A nanobody against a polysaccharide biosynthesis domain-containing protein

The surface this nanobody covers on its target, a polysaccharide biosynthesis domain-containing protein, is assembled from strands, loops and a helical face, and mixes aromatic and aliphatic side chains with polar and charged ones. Every structure and outcome described here is computed, and none comes from a binding experiment.

Target sequence: MDPKFLKLTKLDEKIYSTFRETFKELDIKLLKPDDLKSDEAKETWRPFCNQFEGLIEDFNYGTLLRLDCEKDYTEENTIFATRVQFFAVEIARNREGYNNTVFMSKSSKS

Starting nanobody: QVQLVESGGGLVQAGGSLRLSCAASGSISSAIQVGWYRQAPGKQRELVAAIGRGGFPKYADSVKGRFTLSRDNAKNTVYLQMNSLKPEDTAVYYCNVFIGGFYWGQGTQVTVSS

Here is the predicted structure of the unmutated complex.
């Protein structure tokens, strides 16, 4: 329940709507590394992420992203991603019910 | 609201070691991710090392084998042990945590002289 109401950014609604317009059928329950890192994937992710330059301060910084939403940040379940990729996937996971097993709390005051 | 304060930076000769500390105002055991970033003058801030909840540390290729990330949940502190330092490691180092949002410290300067 709480994951569906968590805010990760000031732009969560824009990120989510744009994400699902762009990646209509991407399986965010279990990502494959090629969904993020292949040349084909990068051609779609690059314009998506670049929309947020200047809007999200750390849009292209590296961070960790889980591949399987039902597992923790184990070595085999973790990939480097940009912050916008992380936000897009995790916002969608929260809203679509995939993060109910992994609790993610967020203060909305900042 | 989480406040982070980095310490442990300074001037060191190449080949030397430093240990950076990041003290958090909230419980670090609740953090989903904890990471260290660095920014050299005129360059973008880059991820150096990070660890997620229940997880294994991951490192940038440039620091693998030389840097070790650890945390002490009882002290609410994250560490970066930096060994075999090179002039290329000169930067401001920032602690970052994800706990309901991403929070940054103000950074600590590391200068490695040849």
């Amino acid at each position: 329940m709480d994951p569906k109401f968590l805010k990760l950014t000031k732009l969560d609604e824009k990120i989510y709507s744009t994400f699902r317009e762009t990646f209509k059928e991407l399986d965010i329950k279990l990502l494959k590394p090629d969904d993020l890192k292949s040349d084909e994937a990068k051609e779609t992710w690059r314009p998506f992420c670049n929309q947020f330059e200047g809007l999200i301060e750390d849009f292209n910084y590296g961070t960790l992203l889980r591949l399987d939403c039902e597992k923790d940040y184990t070595e085999e379940n973790t990939i480097f991603a940009t912050r916008v990729q992380f936000f897009a996937v995790e916002i969608a996971r929260n809203r679509e019910g995939y993060n109910n097993t992994v609790f993610m709390s967020k203060s909305s005051k900042s | 609201q989480v406040q982070l304060v980095e310490s442990g930076g300074g001037l060191v000769q190449a080949g030397g070691s430093l240990r950076l500390s990041c003290a958090a105002s909230g419980s670090i055991s609740s953090a989903i991710q904890v990471g260290w970033y660095r920014q050299a003058p005129g360059k973008q801030r880059e991820l150096v090392a990070a660890i997620g909840r229940g997880g294994f540390p991951k490192y940038a290729d440039s620091v693998k084998g030389r840097f070790t990330l650890s945390r002490d949940n009882a002290k609410n502190t994250v560490y970066l042990q930096m060994n075999s330092l090179k002039p290329e490691d000169t930067a401001v180092y920032y602690c970052n945590v994800f706990i309901g949002g991403f929070y940054w410290g103000q950074g600590t300067q590391v200068t490695v002289s040849s």

Numbering is sequential along each chain and follows no antibody scheme; residues belong to the binder unless assigned to the target. Each variant is built on and compared with the baseline, the best design so far.

The first variant, p.Lys58Arg/p.Phe98Ile, ranks far lower than the start. In CDR2, Arg58 exchanges packing against target Thr78 for hydrogen bonds, while in CDR3, Ile98 loses the ring's contacts with target Leu8 and Phe86. Gln33 and Arg53 also lose hydrogen bonds to target Tyr73. Neither replacement can be blamed alone.

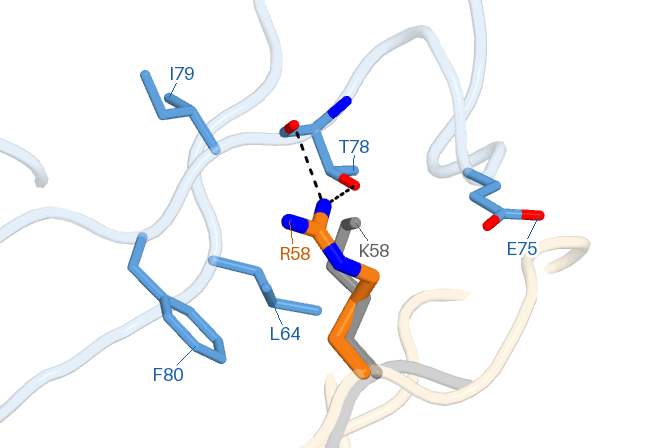
Replacement p.Lys58Arg near target Leu64, Thr78 and Phe80, with the old side chain gray, the new one orange and target residues blue. Here and below, any dashes link polar atoms that lie close in one sampled model; only those that persist from model to model count as bonds in the text.

With p.Gln33His/p.Gly55Ser, predicted affinity is much lower. Gln33 in CDR1 hydrogen-bonds to target Thr63, Tyr73 and the Leu64 backbone, whereas histidine keeps only the first partner, perhaps because its ring cannot reproduce the amide's geometry. Position 55 in CDR2 stays peripheral.

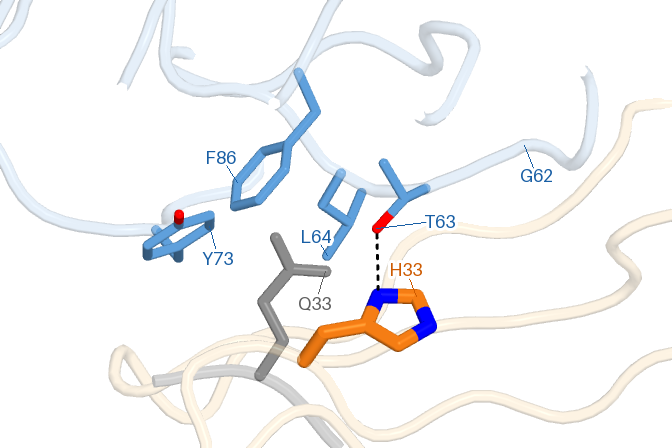
Replacement p.Gln33His near target Thr63, Leu64 and Tyr73.

The replacement p.Phe102Tyr is predicted to be damaging. Phe102 in CDR3 lies against the target's helical Arg83, Phe86 and Phe87; tyrosine retains only the arginine contact, and Phe98 leaves target Leu8. The hydroxyl may prevent the ring from settling against the two phenylalanines.

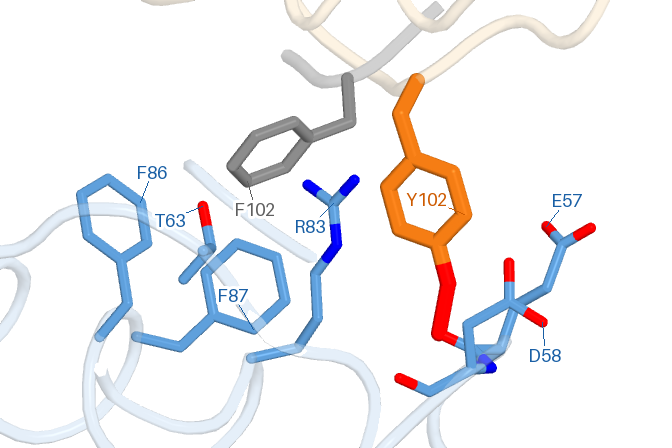
Replacement p.Phe102Tyr beside target Arg83, Phe86 and Phe87.

Variant p.Gly55Leu/p.Phe98Tyr is far less likely to bind, by the model. Leu55 finds no stable partner, and Tyr98 keeps target Phe86 but loses Leu8. Gln33 parts from target Tyr73, and new hydrogen bonds from Lys58 to the target backbone apparently do not compensate.

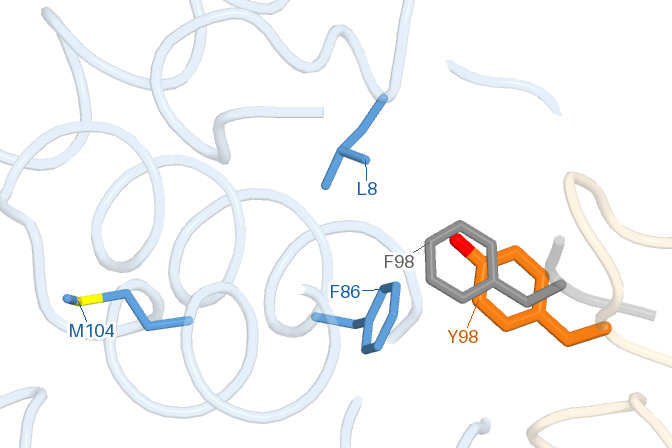
Replacement p.Phe98Tyr near target Leu8 and Phe86.

Variant p.Val34Leu/p.Arg53Lys/p.Phe102Asn is predicted to bind more tightly. Asn102 trades aromatic packing for hydrogen bonds to target Asp58 and Arg83, a pair suited to an amide that both donates and accepts. Phe98 now also reaches target Phe87. Lys53 preserves the backbone bond to target Tyr73, and position 34 still has no lasting target contact. Asn102 is a plausible cause, though not isolated, and all three replacements enter the baseline.

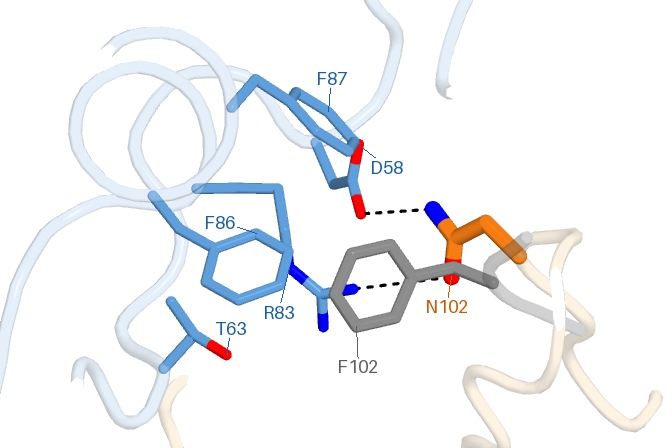
Replacement p.Phe102Asn beside target Asp58, Arg83 and Phe87.

On this baseline, p.Phe98Lys ranks far lower. The model cannot place the variant reliably, so its contacts are unknown. A charge is probably costly where phenylalanine meets the target's nonpolar Leu8, Phe86 and Phe87.

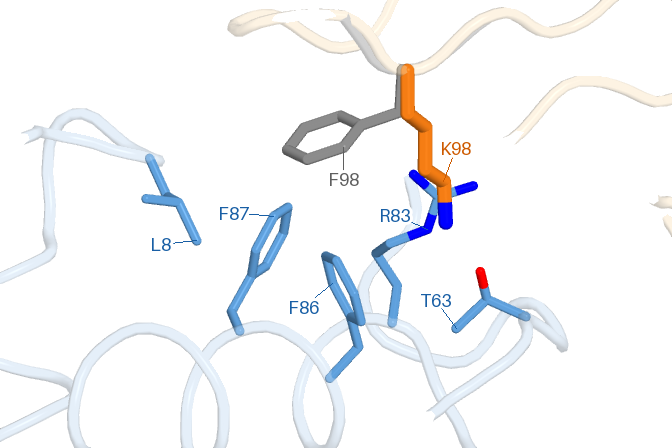
Replacement p.Phe98Lys, overlaid on the baseline pose, near target Leu8, Phe86 and Phe87.

Variant p.Asn96Tyr/p.Phe98Tyr is predicted to bind more weakly. Tyr96 keeps the hydrogen bond to target Arg83 and adds packing, but Tyr98 loses target Phe87. Although Lys53 gains contacts, the bonds from Tyr37 to target Arg83 and from Asn102 to target Asp58 disappear, suggesting that added bulk disturbs this polar network.

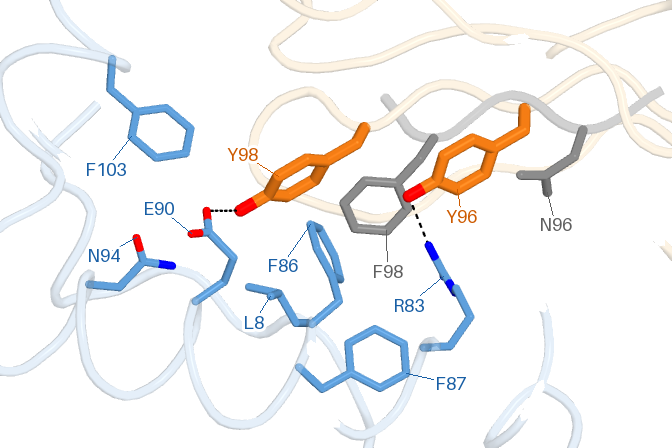
Replacements p.Asn96Tyr/p.Phe98Tyr near target Arg83, Phe86 and Phe87.

For p.Gly54Ala/p.Tyr59His, predicted affinity is much lower. Both CDR2 positions only graze the target, before and after, while the backbone bond to target Tyr73 passes from Lys53 to Phe56. The loop may shift, but the contacts do not explain so large an effect.

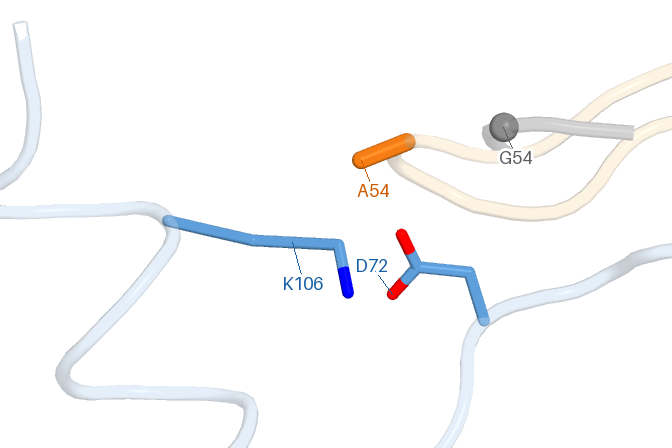
Replacement p.Gly54Ala near target Asp72 and Lys106.

Variant p.Gly52Leu/p.Lys53His/p.Tyr59Phe is much less likely to bind, by the model. No dependable binding geometry emerges. In the baseline, Gly52 sits close to target Leu64 and Tyr73, so a side chain there might displace the neighbouring backbone bond made by residue 53.

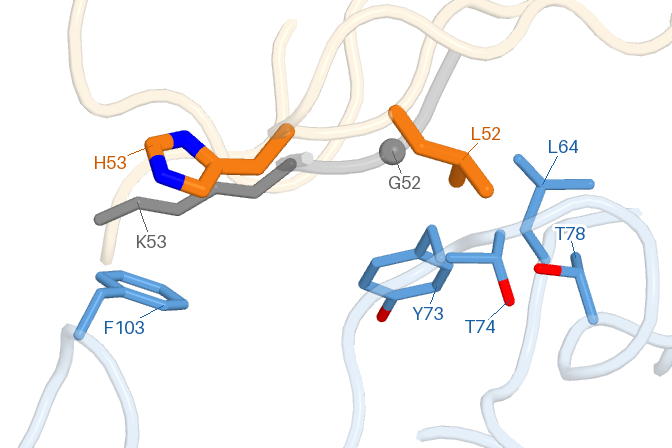
Replacements p.Gly52Leu/p.Lys53His, overlaid on the baseline pose, near target Leu64 and Tyr73.

The pair p.Ile99Tyr/p.Asn102Tyr is predicted to be severely damaging. Position 99 has no consistent partner in either form. Tyr102 rests against target Arg83 without either of asparagine's hydrogen bonds, and Asn96 loses its bond to that arginine too. This agrees with the earlier result for tyrosine at 102.

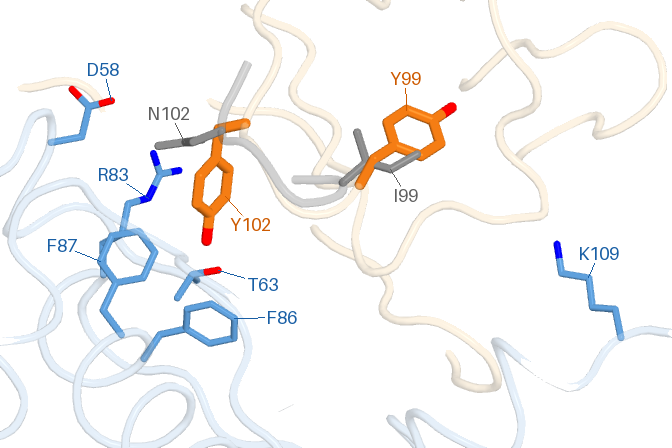
Replacements p.Ile99Tyr/p.Asn102Tyr with target Asp58, Arg83 and Phe87.

Variant p.Gly55Tyr/p.Phe56Leu/p.Phe98Ala ranks far lower. Its placement is too uncertain to read contacts from. Alanine would probably leave the target's Leu8, Phe86 and Phe87 poorly covered, although the two CDR2 replacements near target Tyr73 may also contribute.

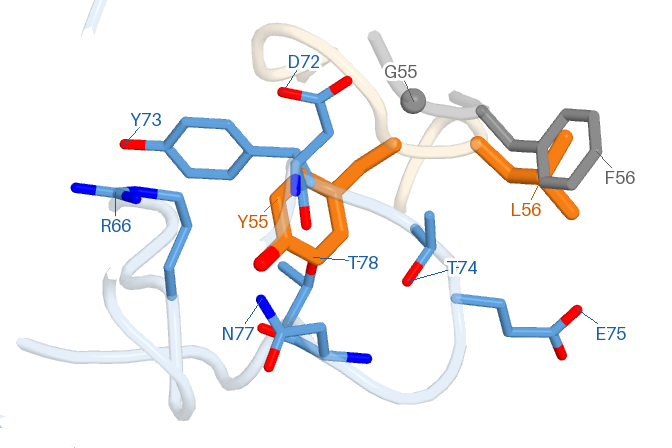
Replacements p.Gly55Tyr/p.Phe56Leu, overlaid on the baseline pose, near target Tyr73, Thr74 and Glu75.

Variant p.Ile51Leu/p.Gly52Ser/p.Gly55Leu is predicted to bind far more weakly. Again the model settles on no reliable complex. The original residues touch the target only lightly, so they may matter for the shape of CDR2: glycine permits backbone angles that other residues resist.

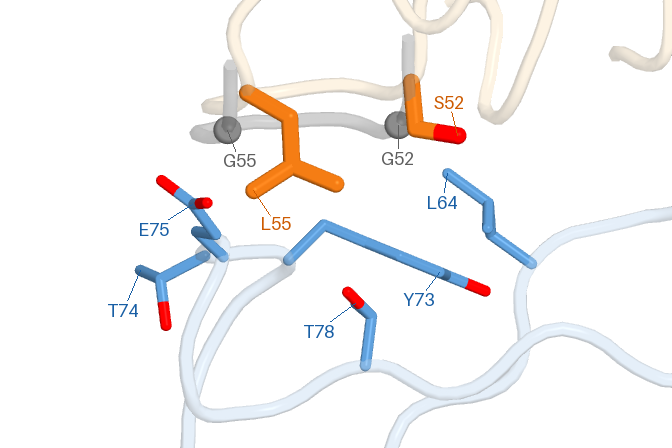
Replacements p.Gly52Ser/p.Gly55Leu with target Leu64, Tyr73 and Thr74.

Made alone, p.Phe98Ile is predicted to be advantageous and joins the baseline. Isoleucine gives up target Leu8 and Phe87, keeps Phe86 and adds Arg83, while Asn102 takes over the contact with target Phe87. A compact hydrophobic side chain seems to fit well beside Asn102. The first variant carries this same replacement alongside Arg58 and Phe102, which shows why a combination cannot settle the value of its parts.

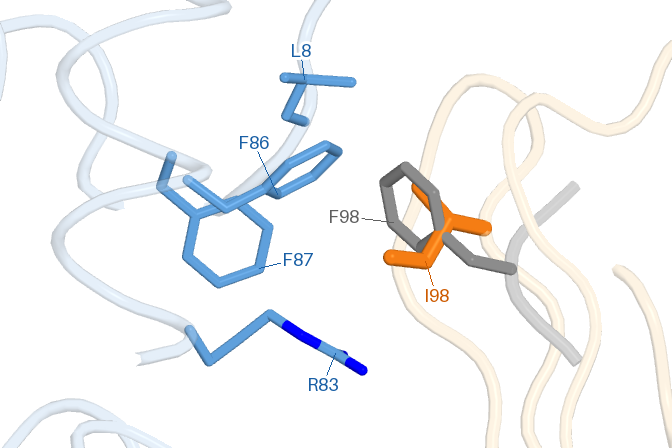
Replacement p.Phe98Ile near target Leu8, Arg83, Phe86 and Phe87.

With p.Phe56Ile/p.Gly100Asp, predicted affinity is higher, and both replacements are kept. Position 56 brushes target Tyr73 and now Glu75; position 100 brushes target Lys7 and now Leu6. Attraction between aspartate and that lysine is possible, but such faint contacts do not establish a cause.

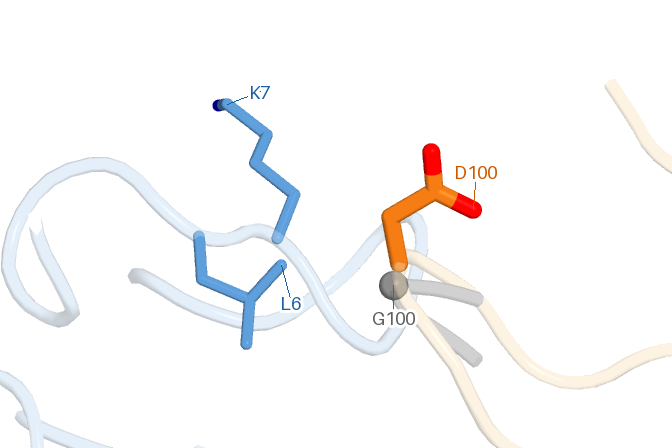
Replacement p.Gly100Asp near target Leu6 and Lys7.

The single replacement p.Gly52Leu ranks far lower. Leucine presses against target Leu64 and Tyr73, which glycine hardly reaches. However, Gln33 loses its packing with target Leu64, Lys53 its backbone bond to target Tyr73, and Lys58 the salt bridge it makes to target Glu75 in the baseline. The side chain appears to act as a wedge.

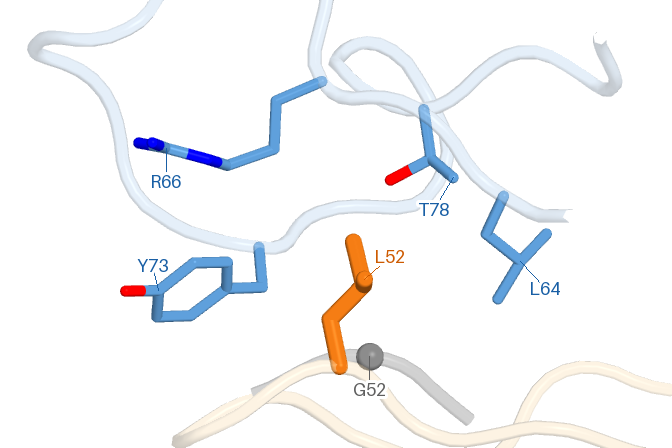
Replacement p.Gly52Leu beside target Leu64 and Tyr73.

Variant p.Gly101Ser is less likely to bind, by the model. Either residue merely skims target Lys7 and Leu8, yet contacts vanish between Gln33 and target Thr63, Lys58 and target Glu75, and Ile98 and target Arg83. A change in CDR3 conformation may spread across the interface.

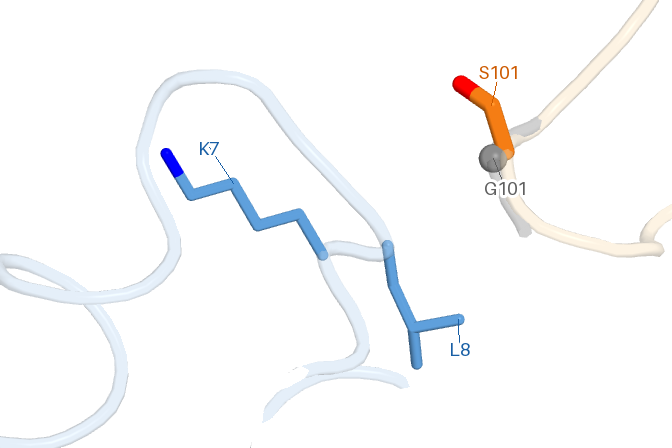
Replacement p.Gly101Ser near target Lys7 and Leu8.

The pair p.Gly52Met/p.Asn96Gln is predicted to be strongly damaging. Gln96 preserves the bond to target Arg83, and Met52 adds packing with target Leu64, Tyr73 and Phe86. Gln33, however, moves from target Leu64 to Arg83, and Leu47 leaves target Gly62. Bulk at 52 again seems to displace established contacts.

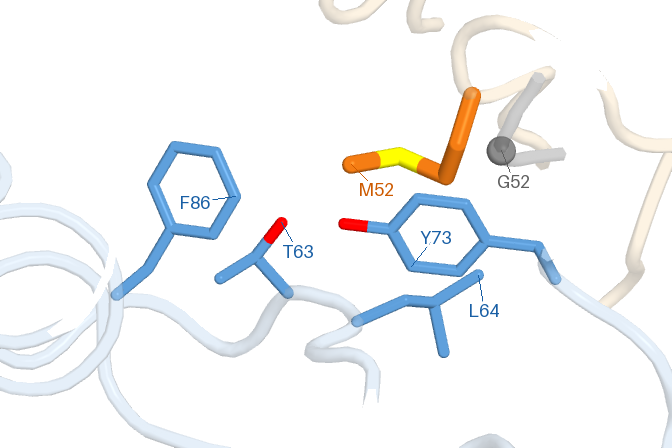
Replacement p.Gly52Met near target Leu64, Tyr73 and Phe86.

For p.Ile32Asp/p.Gln33Met/p.Lys53Gly, predicted affinity is far lower. Without a trustworthy model of the complex, the reasons are conjectural: aspartate puts a charge where Ile32 meets target Phe86, and methionine lacks the amide that bonds to target Thr63 and the Leu64 backbone.

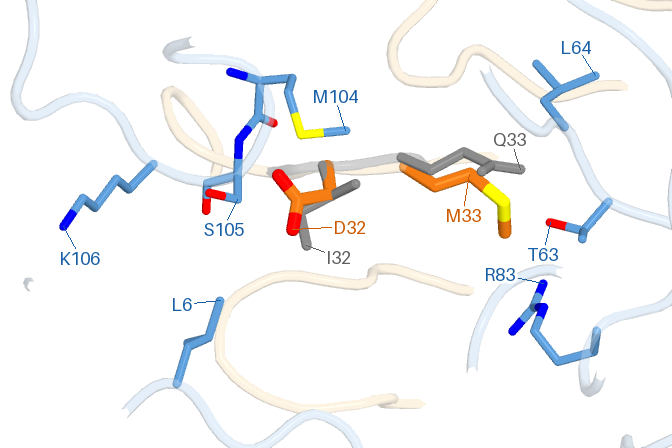
Replacements p.Ile32Asp/p.Gln33Met, overlaid on the baseline pose, near target Thr63, Leu64 and Arg83.

The best design overall is p.Val34Leu/p.Arg53Lys/p.Phe56Ile/p.Phe98Ile/p.Gly100Asp/p.Phe102Asn. It ranks far higher than the start, and its interface is predicted with confidence.

Final nanobody: QVQLVESGGGLVQAGGSLRLSCAASGSISSAIQLGWYRQAPGKQRELVAAIGKGGIPKYADSVKGRFTLSRDNAKNTVYLQMNSLKPEDTAVYYCNVIIDGNYWGQGTQVTVSS

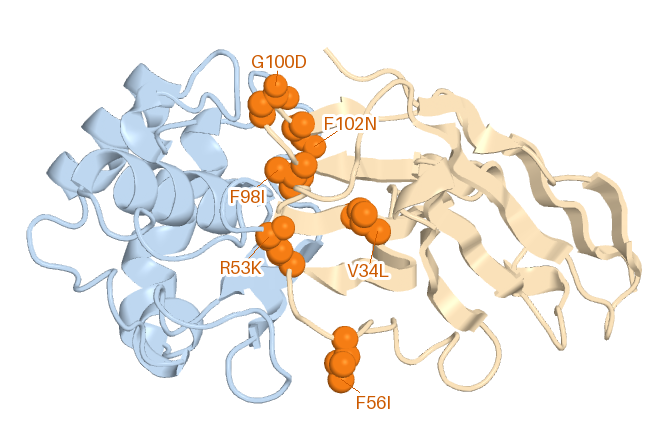
The final complex, with the target pale blue, the binder pale orange and side chains that differ from the start as orange spheres.

The predictions favor a binder that surrounds target Arg83 with hydrogen-bonding partners, namely Tyr37, Asn96 and Asn102, the last also engaging target Asp58 and Phe87. Beside this network, hydrophobic Ile32 and Ile98 cover target Phe86. Along the strands, the amide of Gln33 bonds to target Thr63 and the Leu64 backbone, while Leu47, Ala50 and Lys58 between them cover target Leu64 and Phe80. Lys58 also pairs with target Glu75, and the backbone of residue 53 holds target Tyr73. Framework Arg45 and Trp104 lie against target Tyr61, though no variant tests them.

The predictions disfavor lysine at 98, tyrosine at 102, bulk at 52 and serine at 101. Variants replacing Gln33, Asn96, Gly54 or Gly55 also rank lower, although always with other replacements present. On this surface, the model prefers compact side chains and retained glycines in CDR2 to extra packing that costs existing hydrogen bonds.